Q: The target is a fimbrial biogenesis chaperone from Providencia: MKKIFFSICICLFSISNISQASGISVGGTRFVYEENKREIDIPIFNSDKEKPFLIQSWVSPFNGEGKAPFIATPPLFRIEPDTNGSARISYIGEPINSNEEKIYLLNIKSIPPKNNSIENELQIIINSQFKLFFKVERY

The starting binder is a nanobody, numbered sequentially along its chain: QVQLAESGGGLVQPGGSLRLSCSASGGDEEIYQMGWYRQAPGKQRELVASIDIDDPDITNYADSVKGRFTISRDNVEKRVYLEMNNLKPEDTAVYYCNAMTIEEDYWGQGTQVTVSS

The two are predicted to dock like this:
Amino acid sequence: MKKIFFSICICLFSISNISQASGISVGGTRFVYEENKREIDIPIFNSDKEKPFLIQSWVSPFNGEGKAPFIATPPLFRIEPDTNGSARISYIGEPINSNEEKIYLLNIKSIPPKNNSIENELQIIINSQFKLFFKVERY
Amino acid sequence: QVQLAESGGGLVQPGGSLRLSCSASGGDEEIYQMGWYRQAPGKQRELVASIDIDDPDITNYADSVKGRFTISRDNVEKRVYLEMNNLKPEDTAVYYCNAMTIEEDYWGQGTQVTVSS
Repeated sequence: MKKIFFSICICLFSISNISQASGISVGGTRFVYEENKREIDIPIFNSDKEKPFLIQSWVSPFNGEGKAPFIATPPLFRIEPDTNGSARISYIGEPINSNEEKIYLLNIKSIPPKNNSIENELQIIINSQFKLFFKVERY
Repeated sequence: QVQLAESGGGLVQPGGSLRLSCSASGGDEEIYQMGWYRQAPGKQRELVASIDIDDPDITNYADSVKGRFTISRDNVEKRVYLEMNNLKPEDTAVYYCNAMTIEEDYWGQGTQVTVSS
């Protein structure tokens, strides 16, 4: 008779070591800007234990053409390893005489350090886009 | 390491103008942003203006200098300028050039700007 239960239990732990994904995450999947607000803060997290990232933020029209009536402050900043930051987004356009909710794209671009282990370094830059809903206050 | 050379400070009367210049040299690190900070006696260093190296339309100004100061860059070299107009006594400070890389910031030695009658 064979004891098979001990071998199976030991092998199950080796699969969970596939990868440690590290990097920039944004604290939300959609954002709402109410017209009467001076700004909103977009939380951004650096879960990498070793690498800093530069964060560039801007708002674009939903179709990606032209400029949106928003400003990001600061437009570029560093997030140190294992720390948090935020992008501050402010509406700078004219008051809207409409009941319609408008949709924009919030862009968060993360710029990693260059990998200097090879002279021909690869730098993977990720631009994440999120819906930004602009709500007009009428009442 | 990146080295920053500043010039253009001095003494000027209220309402006057100055132009600061800063050039970056040395180092292998890519510079993403350059700018100017200032520190008055007894105060913390504060941002004055910054400009993105790849897109010169991306700028950031302190509220106290908007409309009076303009940051710009040279298209060919890693050089930035701060045009300071309508200077006020409150603008008196040591002005430092800053260069932002992914790993760390680099600073110039500082140049004194004094606005006094």

A: All structures and outcomes here come from comparing computed predictions, with nothing measured.

Q: What happens with p.Asp52Asn and p.Thr101Ile together? Binder Asp52, in CDR2, grazes target Gln56, and Thr101, in CDR3, makes a backbone hydrogen bond to target Arg78.

A: Predicted affinity is about the same, so the parent sequence stays. Asn52 brushes target Gln56 and Leu76, and Ile101 keeps the bond. A bond made through the backbone can plausibly survive a change of side chain.

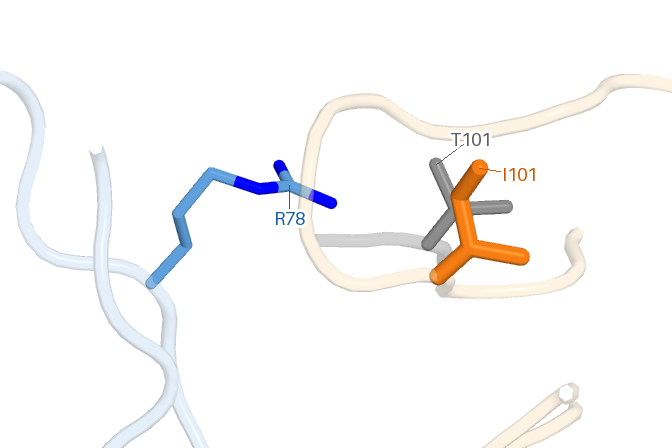
The p.Thr101Ile edit beside target Arg78, with the old side chain gray, the new one orange and target residues blue. Each close-up shows one of several predicted models, with close polar atoms joined by dashes; the description keeps to bonds found in a majority of the models.

Q: Binder Tyr32, in CDR1, rests against target Leu54 and Ile111. What does p.Tyr32Trp do?

A: It leaves predicted affinity essentially unchanged and is not kept. Trp32 meets the same two residues, suggesting that either aromatic ring can cover this hydrophobic patch.

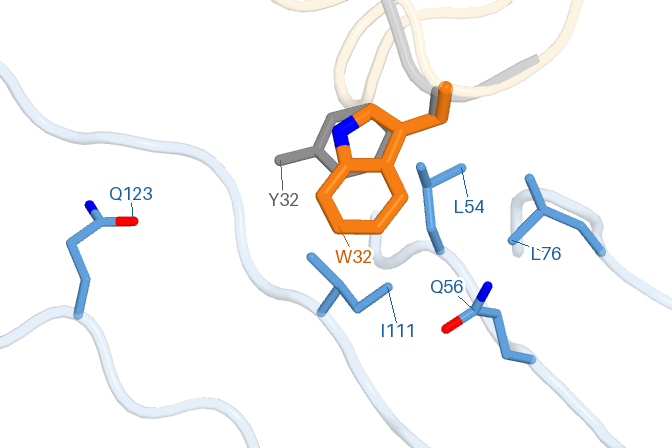
The p.Tyr32Trp edit among target Leu54, Gln56, Leu76, Ile111 and Gln123.

Q: And p.Tyr32Asn, replacing that same ring on target Leu54 and Ile111?

A: Predicted affinity is lower, and tyrosine stays. Asn32 still reaches Leu54 but loses Ile111. A short polar side chain probably covers too little of the patch that both rings span.

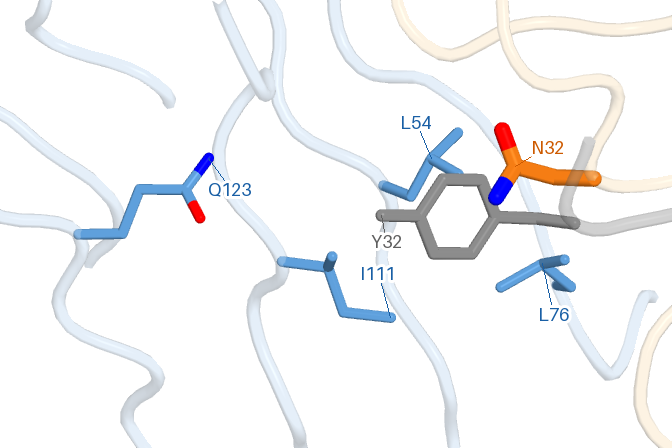
The p.Tyr32Asn edit with target Leu54, Leu76, Ile111 and Gln123.

Q: Its binder neighbor Gln33 lies against target Leu76. How does p.Gln33Ile fare?

A: This variant has much lower predicted affinity and is dropped. It has no reliable placement on the target, so there are no new contacts to interpret. Being next to a leucine is apparently not enough to make a position suit a hydrophobic residue.

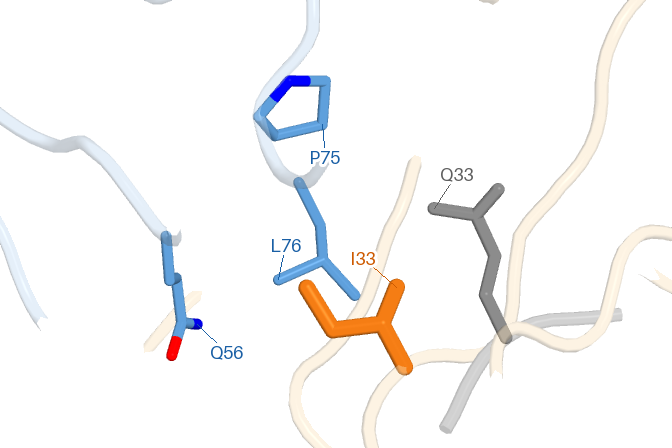
The p.Gln33Ile edit near target Gln56, Pro75 and Leu76.

Q: What about p.Gln33Val, a smaller side chain at that contact with target Leu76?

A: Again predicted affinity is much lower, with no dependable binding arrangement, and Gln33 remains. Valine and isoleucine both branch close to the backbone and lack an amide, so glutamine's shape or its polarity may matter.

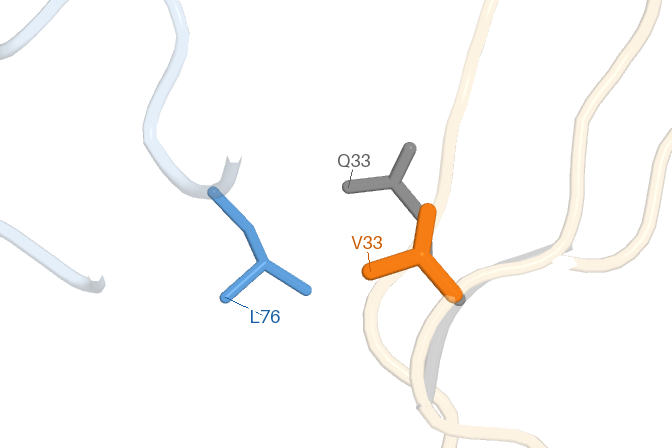
The p.Gln33Val edit overlaid on the parent's pose, beside target Leu76.

Q: One variant combines p.Tyr32Ile, p.Asp52Glu, p.Thr101Ile and p.Asp105Ser. In the parent sequence, Tyr32 covers target Leu54 and Ile111, and Asp52 skims Gln56. Target Arg78 has a backbone bond from Thr101 and a salt bridge from Asp105.

A: Predicted affinity is much lower, and none of the edits is kept. The complex is too uncertain to read. Losing the ring or the salt bridge could be responsible, but their effects cannot be separated.

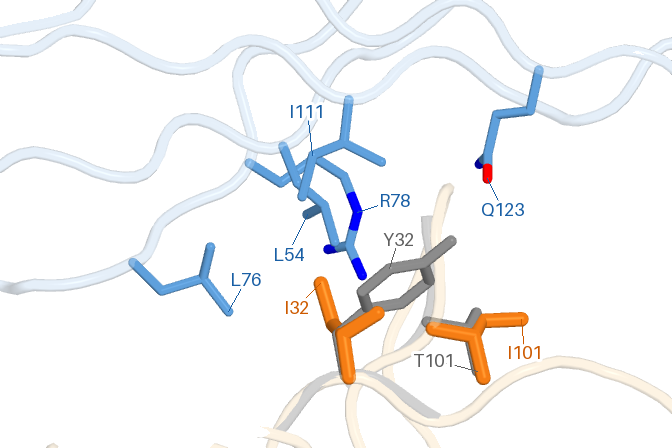
The p.Tyr32Ile and p.Thr101Ile edits on the parent's pose, with target Leu54, Arg78 and Ile111.

Q: Binder Glu30, in CDR1, forms a salt bridge with target Lys114. What follows from p.Glu30Leu?

A: Much lower predicted affinity, so glutamate stays. The nanobody can no longer be placed with confidence. Leucine has no charge to pair with lysine, which suggests that this bridge helps anchor the loop.

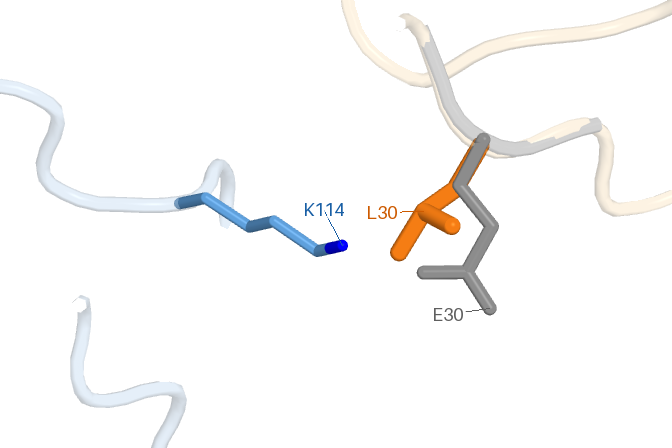
The p.Glu30Leu edit overlaid on the parent's pose, near target Lys114.

Q: Consider p.Asp28Ile, p.Asp54Glu, p.Thr101Val and p.Ile102Val. Binder Asp28 and Asp54 have no consistent partner on the target. Thr101 and Ile102 make backbone bonds to target Arg78, and Ile102 also sits against target Leu54, Ile111, Pro112 and Pro113.

A: Predicted affinity is higher, and this variant becomes the parent sequence. Ile28 and Glu54 still lack lasting contacts, and both valines keep the backbone bonds. Val102 trades target Ile111 for Phe53 while holding its other partners. It may fit better there, but no single edit can take the credit.

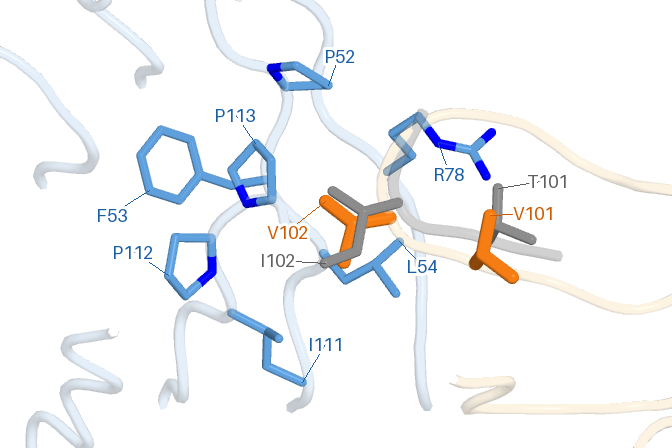
The p.Ile102Val and p.Thr101Val edits with target Phe53, Leu54, Arg78, Ile111, Pro112 and Pro113.

Q: In CDR3, Met100 leans on target Leu54 and Leu76, and Glu104 has a backbone bond to target Arg78. What do p.Met100Pro and p.Glu104Gln do?

A: They give much lower predicted affinity and are discarded. Gln104 keeps the bond, but Pro100 holds only Leu76, and binder Tyr32 also loses Leu54. Binder Asp52 gains a hydrogen bond to target Gln56, and Val102 picks up target Ile111. Proline may distort the loop and uncover Leu54, though its effect is not isolated.

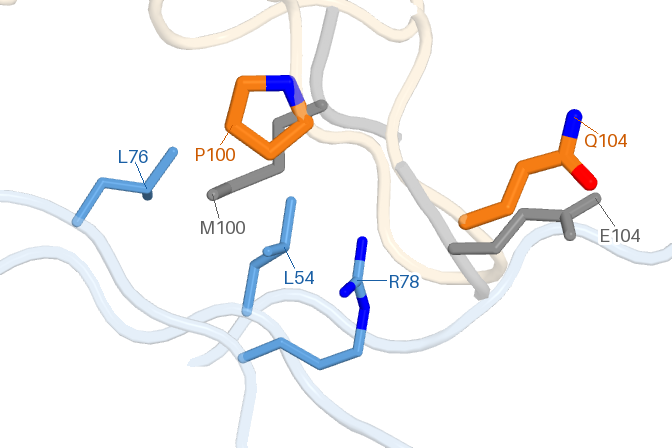
The p.Met100Pro and p.Glu104Gln edits beside target Leu54, Leu76 and Arg78.

Q: What about p.Glu30Arg, p.Tyr32Gln, p.Glu104Asp and p.Asp105Tyr? Binder Glu30 pairs with target Lys114, Tyr32 covers target Leu54 and Ile111, and the Glu104 backbone and Asp105 side chain hold target Arg78.

A: The parent sequence stays, as predicted affinity is much lower. No trustworthy complex emerges. Likely contributors are a positive charge near Lys114, the missing ring at position 32 and the loss of both salt bridges.

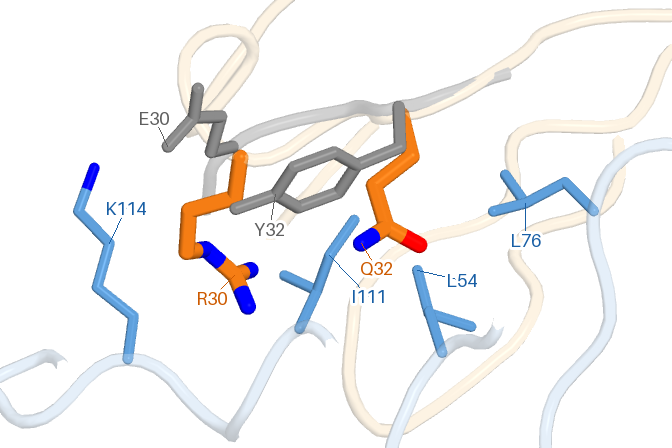
The p.Tyr32Gln and p.Glu30Arg edits on the parent's pose, with target Leu54, Leu76, Ile111 and Lys114.

Q: Take p.Gln33Leu with p.Asp105Glu, changing the binder residues that contact target Leu76 and pair with target Arg78, respectively.

A: Predicted affinity is much lower, and neither is adopted. The binding geometry is unresolved. The earlier single edits cast suspicion on losing Gln33, but glutamate's extra length could also upset the salt bridge despite preserving the charge.

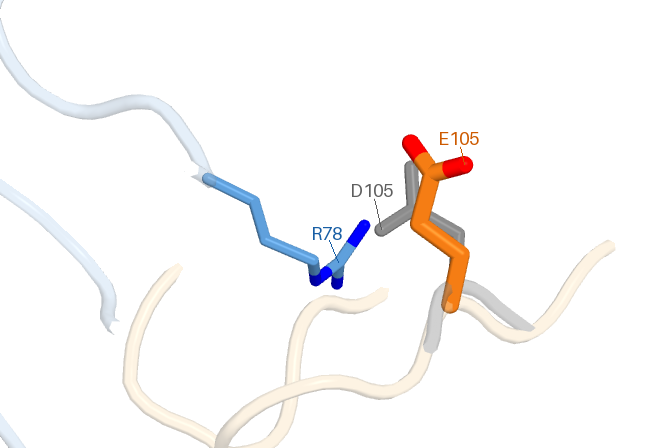
The p.Asp105Glu edit overlaid on the parent's pose, beside target Arg78.

Q: How do p.Ile28Asp, p.Tyr32Leu, p.Ile58Pro and p.Val102Ile fare? Binder Ile28 has no stable contact, Tyr32 meets target Leu54 and Ile111, and Ile58, in CDR2, rests on target Pro75. Val102 lies among target Phe53, Leu54, Pro112 and Pro113, with a backbone bond to Arg78.

A: With much lower predicted affinity, the variant is set aside. Its position on the target is uncertain. Two edits simply restore starting residues, so the lost aromatic ring or the proline in CDR2 seems the likelier cause.

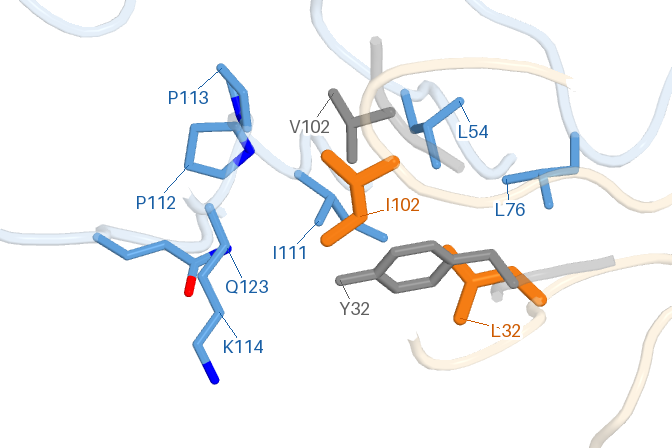
The p.Val102Ile and p.Tyr32Leu edits among target Leu54, Leu76, Ile111, Pro112 and Pro113.

Q: Binder Glu103, in CDR3, lies along target Pro113. What does p.Glu103Asp change?

A: Predicted affinity is lower, so Glu103 stays. Asp103 loses Pro113 and only grazes target Pro52 and Arg78. Since the charge is the same, the shorter reach is the probable cause.

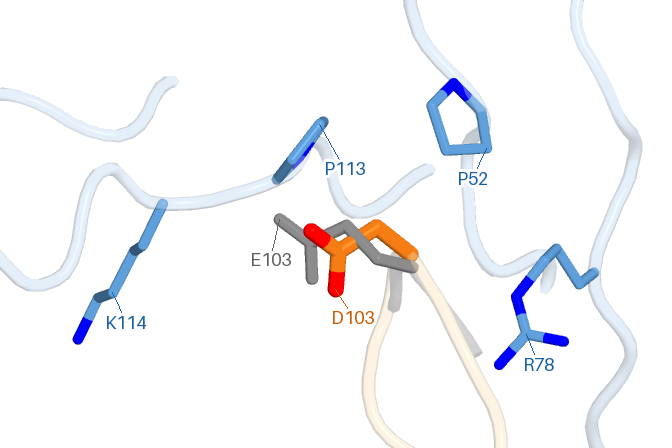
The p.Glu103Asp edit with target Pro52, Arg78, Pro113 and Lys114.

Q: And p.Ile58Val with p.Glu104Arg? Binder Ile58 contacts target Pro75, and Glu104 makes its backbone bond to target Arg78.

A: This pair gives higher predicted affinity, and both edits enter the parent sequence. Val58 and Arg104 preserve those contacts, while binder Ile28 now settles against target Asn116. The charge reversal may be tolerated because position 104 bonds through its backbone. The contacts do not clearly explain the gain or show which edit supplies it.

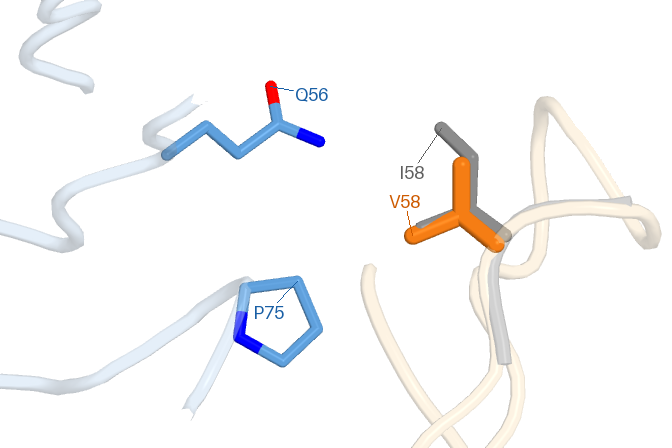
The p.Ile58Val edit near target Gln56 and Pro75.

Q: Returning to binder Glu103 on target Pro113, what comes of p.Glu103Trp?

A: Predicted affinity is about level, and the edit is not carried forward. Trp103 keeps Pro113 and adds target Lys51 and Pro52. Read alongside the aspartate variant, this suggests that reaching Pro113 matters more than charge or extra contact area.

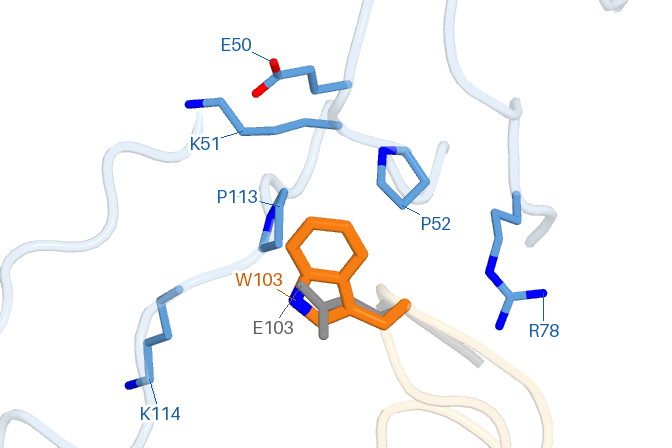
The p.Glu103Trp edit among target Glu50, Lys51, Pro52, Arg78, Pro113 and Lys114.

Q: Binder Asp52 makes only glancing contact with target Gln56. What does p.Asp52Leu do?

A: Predicted affinity is higher, and Leu52 joins the parent sequence. It nestles against target Gln56 and Leu76. Leucine probably extends the hydrophobic interface where aspartate, and asparagine in the earlier paired variant, only skim the surface.

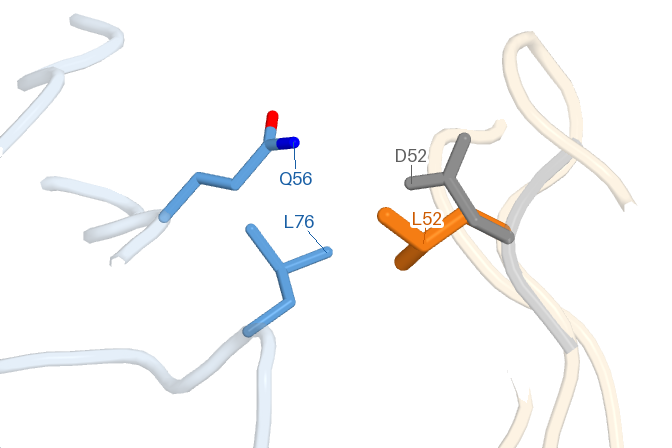
The p.Asp52Leu edit beside target Gln56 and Leu76.

Q: What about p.Gln33Leu, p.Val101Asn, p.Glu103Gln and p.Asp105Tyr? Binder Gln33 touches target Leu76 and Glu103 touches target Pro113, while Val101's backbone and Asp105's charge engage target Arg78.

A: Predicted affinity comes out much lower, leaving the parent sequence as it is. Leu33 keeps Leu76 and binder Met100 gains target Phe77, but the bonding around Arg78 changes. Asn101 merely brushes it and target Leu54, binder Arg104 loses its backbone bond, and Tyr105 lies against it without a salt bridge. Gln103 gives up Pro113 for a backbone bond to Arg78. This CDR3 rearrangement plausibly contributes, as may losing Gln33.

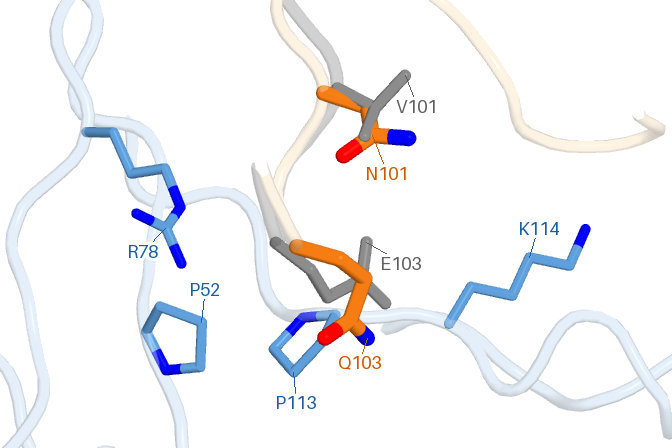
The p.Glu103Gln and p.Val101Asn edits with target Pro52, Arg78, Pro113 and Lys114.

Q: Consider p.Ile28Val, p.Gln33Asp, p.Val58Pro and p.Asp105Ile. The old residues meet target Asn116, Leu76, Pro75 and Arg78, respectively, with Asp105 forming the salt bridge.

A: The variant's predicted affinity is much lower, and it is not kept. There is no credible bound arrangement to inspect. Losing Gln33, constraining CDR2 with proline and removing the bridge could each play a part.

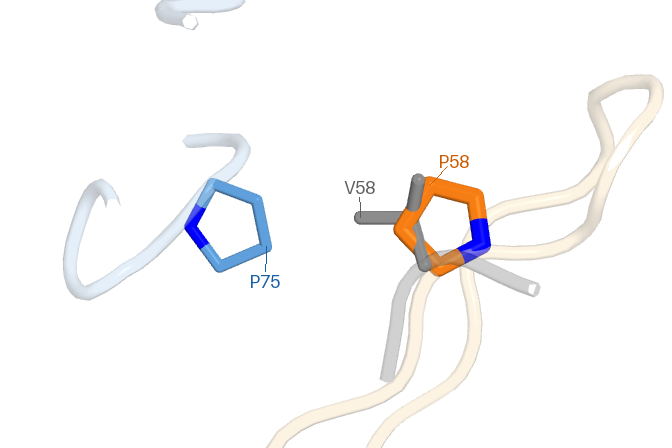
The p.Val58Pro edit overlaid on the parent's pose, beside target Pro75.

Q: Which design is best overall?

A: The one carrying p.Asp28Ile, p.Asp52Leu, p.Asp54Glu, p.Ile58Val, p.Thr101Val, p.Ile102Val and p.Glu104Arg. Its predicted affinity is much higher than the starting nanobody's, and its interface is modelled with confidence. Its sequence is: QVQLAESGGGLVQPGGSLRLSCSASGGIEEIYQMGWYRQAPGKQRELVASILIEDPDVTNYADSVKGRFTISRDNVEKRVYLEMNNLKPEDTAVYYCNAMVVERDYWGQGTQVTVSS

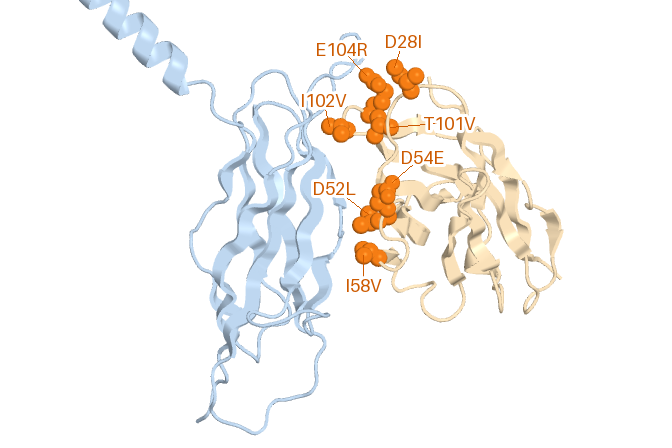
The whole final complex, with the target pale blue, the binder pale orange and side chains that differ from the start as orange spheres.

Q: What does this target want from a binder?

A: The predictions favor covering its hydrophobic surface around Leu54, Leu76 and Ile111. On the binder, that means an aromatic ring at 32, glutamine at 33, leucine at 52 and probably methionine at 100. In the best design, Tyr32 also hydrogen-bonds to target Gln123. Binder Val58 and framework Asn60 cover target Pro75, Ile28 meets target Asn116, and Val102 fits among target Pro52, Phe53, Leu54, Pro112 and Pro113. Binder position 103 appears to need enough length to reach Pro113.

They also favor keeping the polar anchors: binder Glu30 with target Lys114, binder Asp105 with target Arg78, and backbone bonds to that arginine from positions 101, 102 and 104, where the side chains have some freedom.

The predictions argue against asparagine at binder position 32, isoleucine or valine at 33, leucine at 30 and aspartate at 103. Proline at 58 or 100 and replacements for Asp105 also look best avoided, though that evidence comes only from combined edits.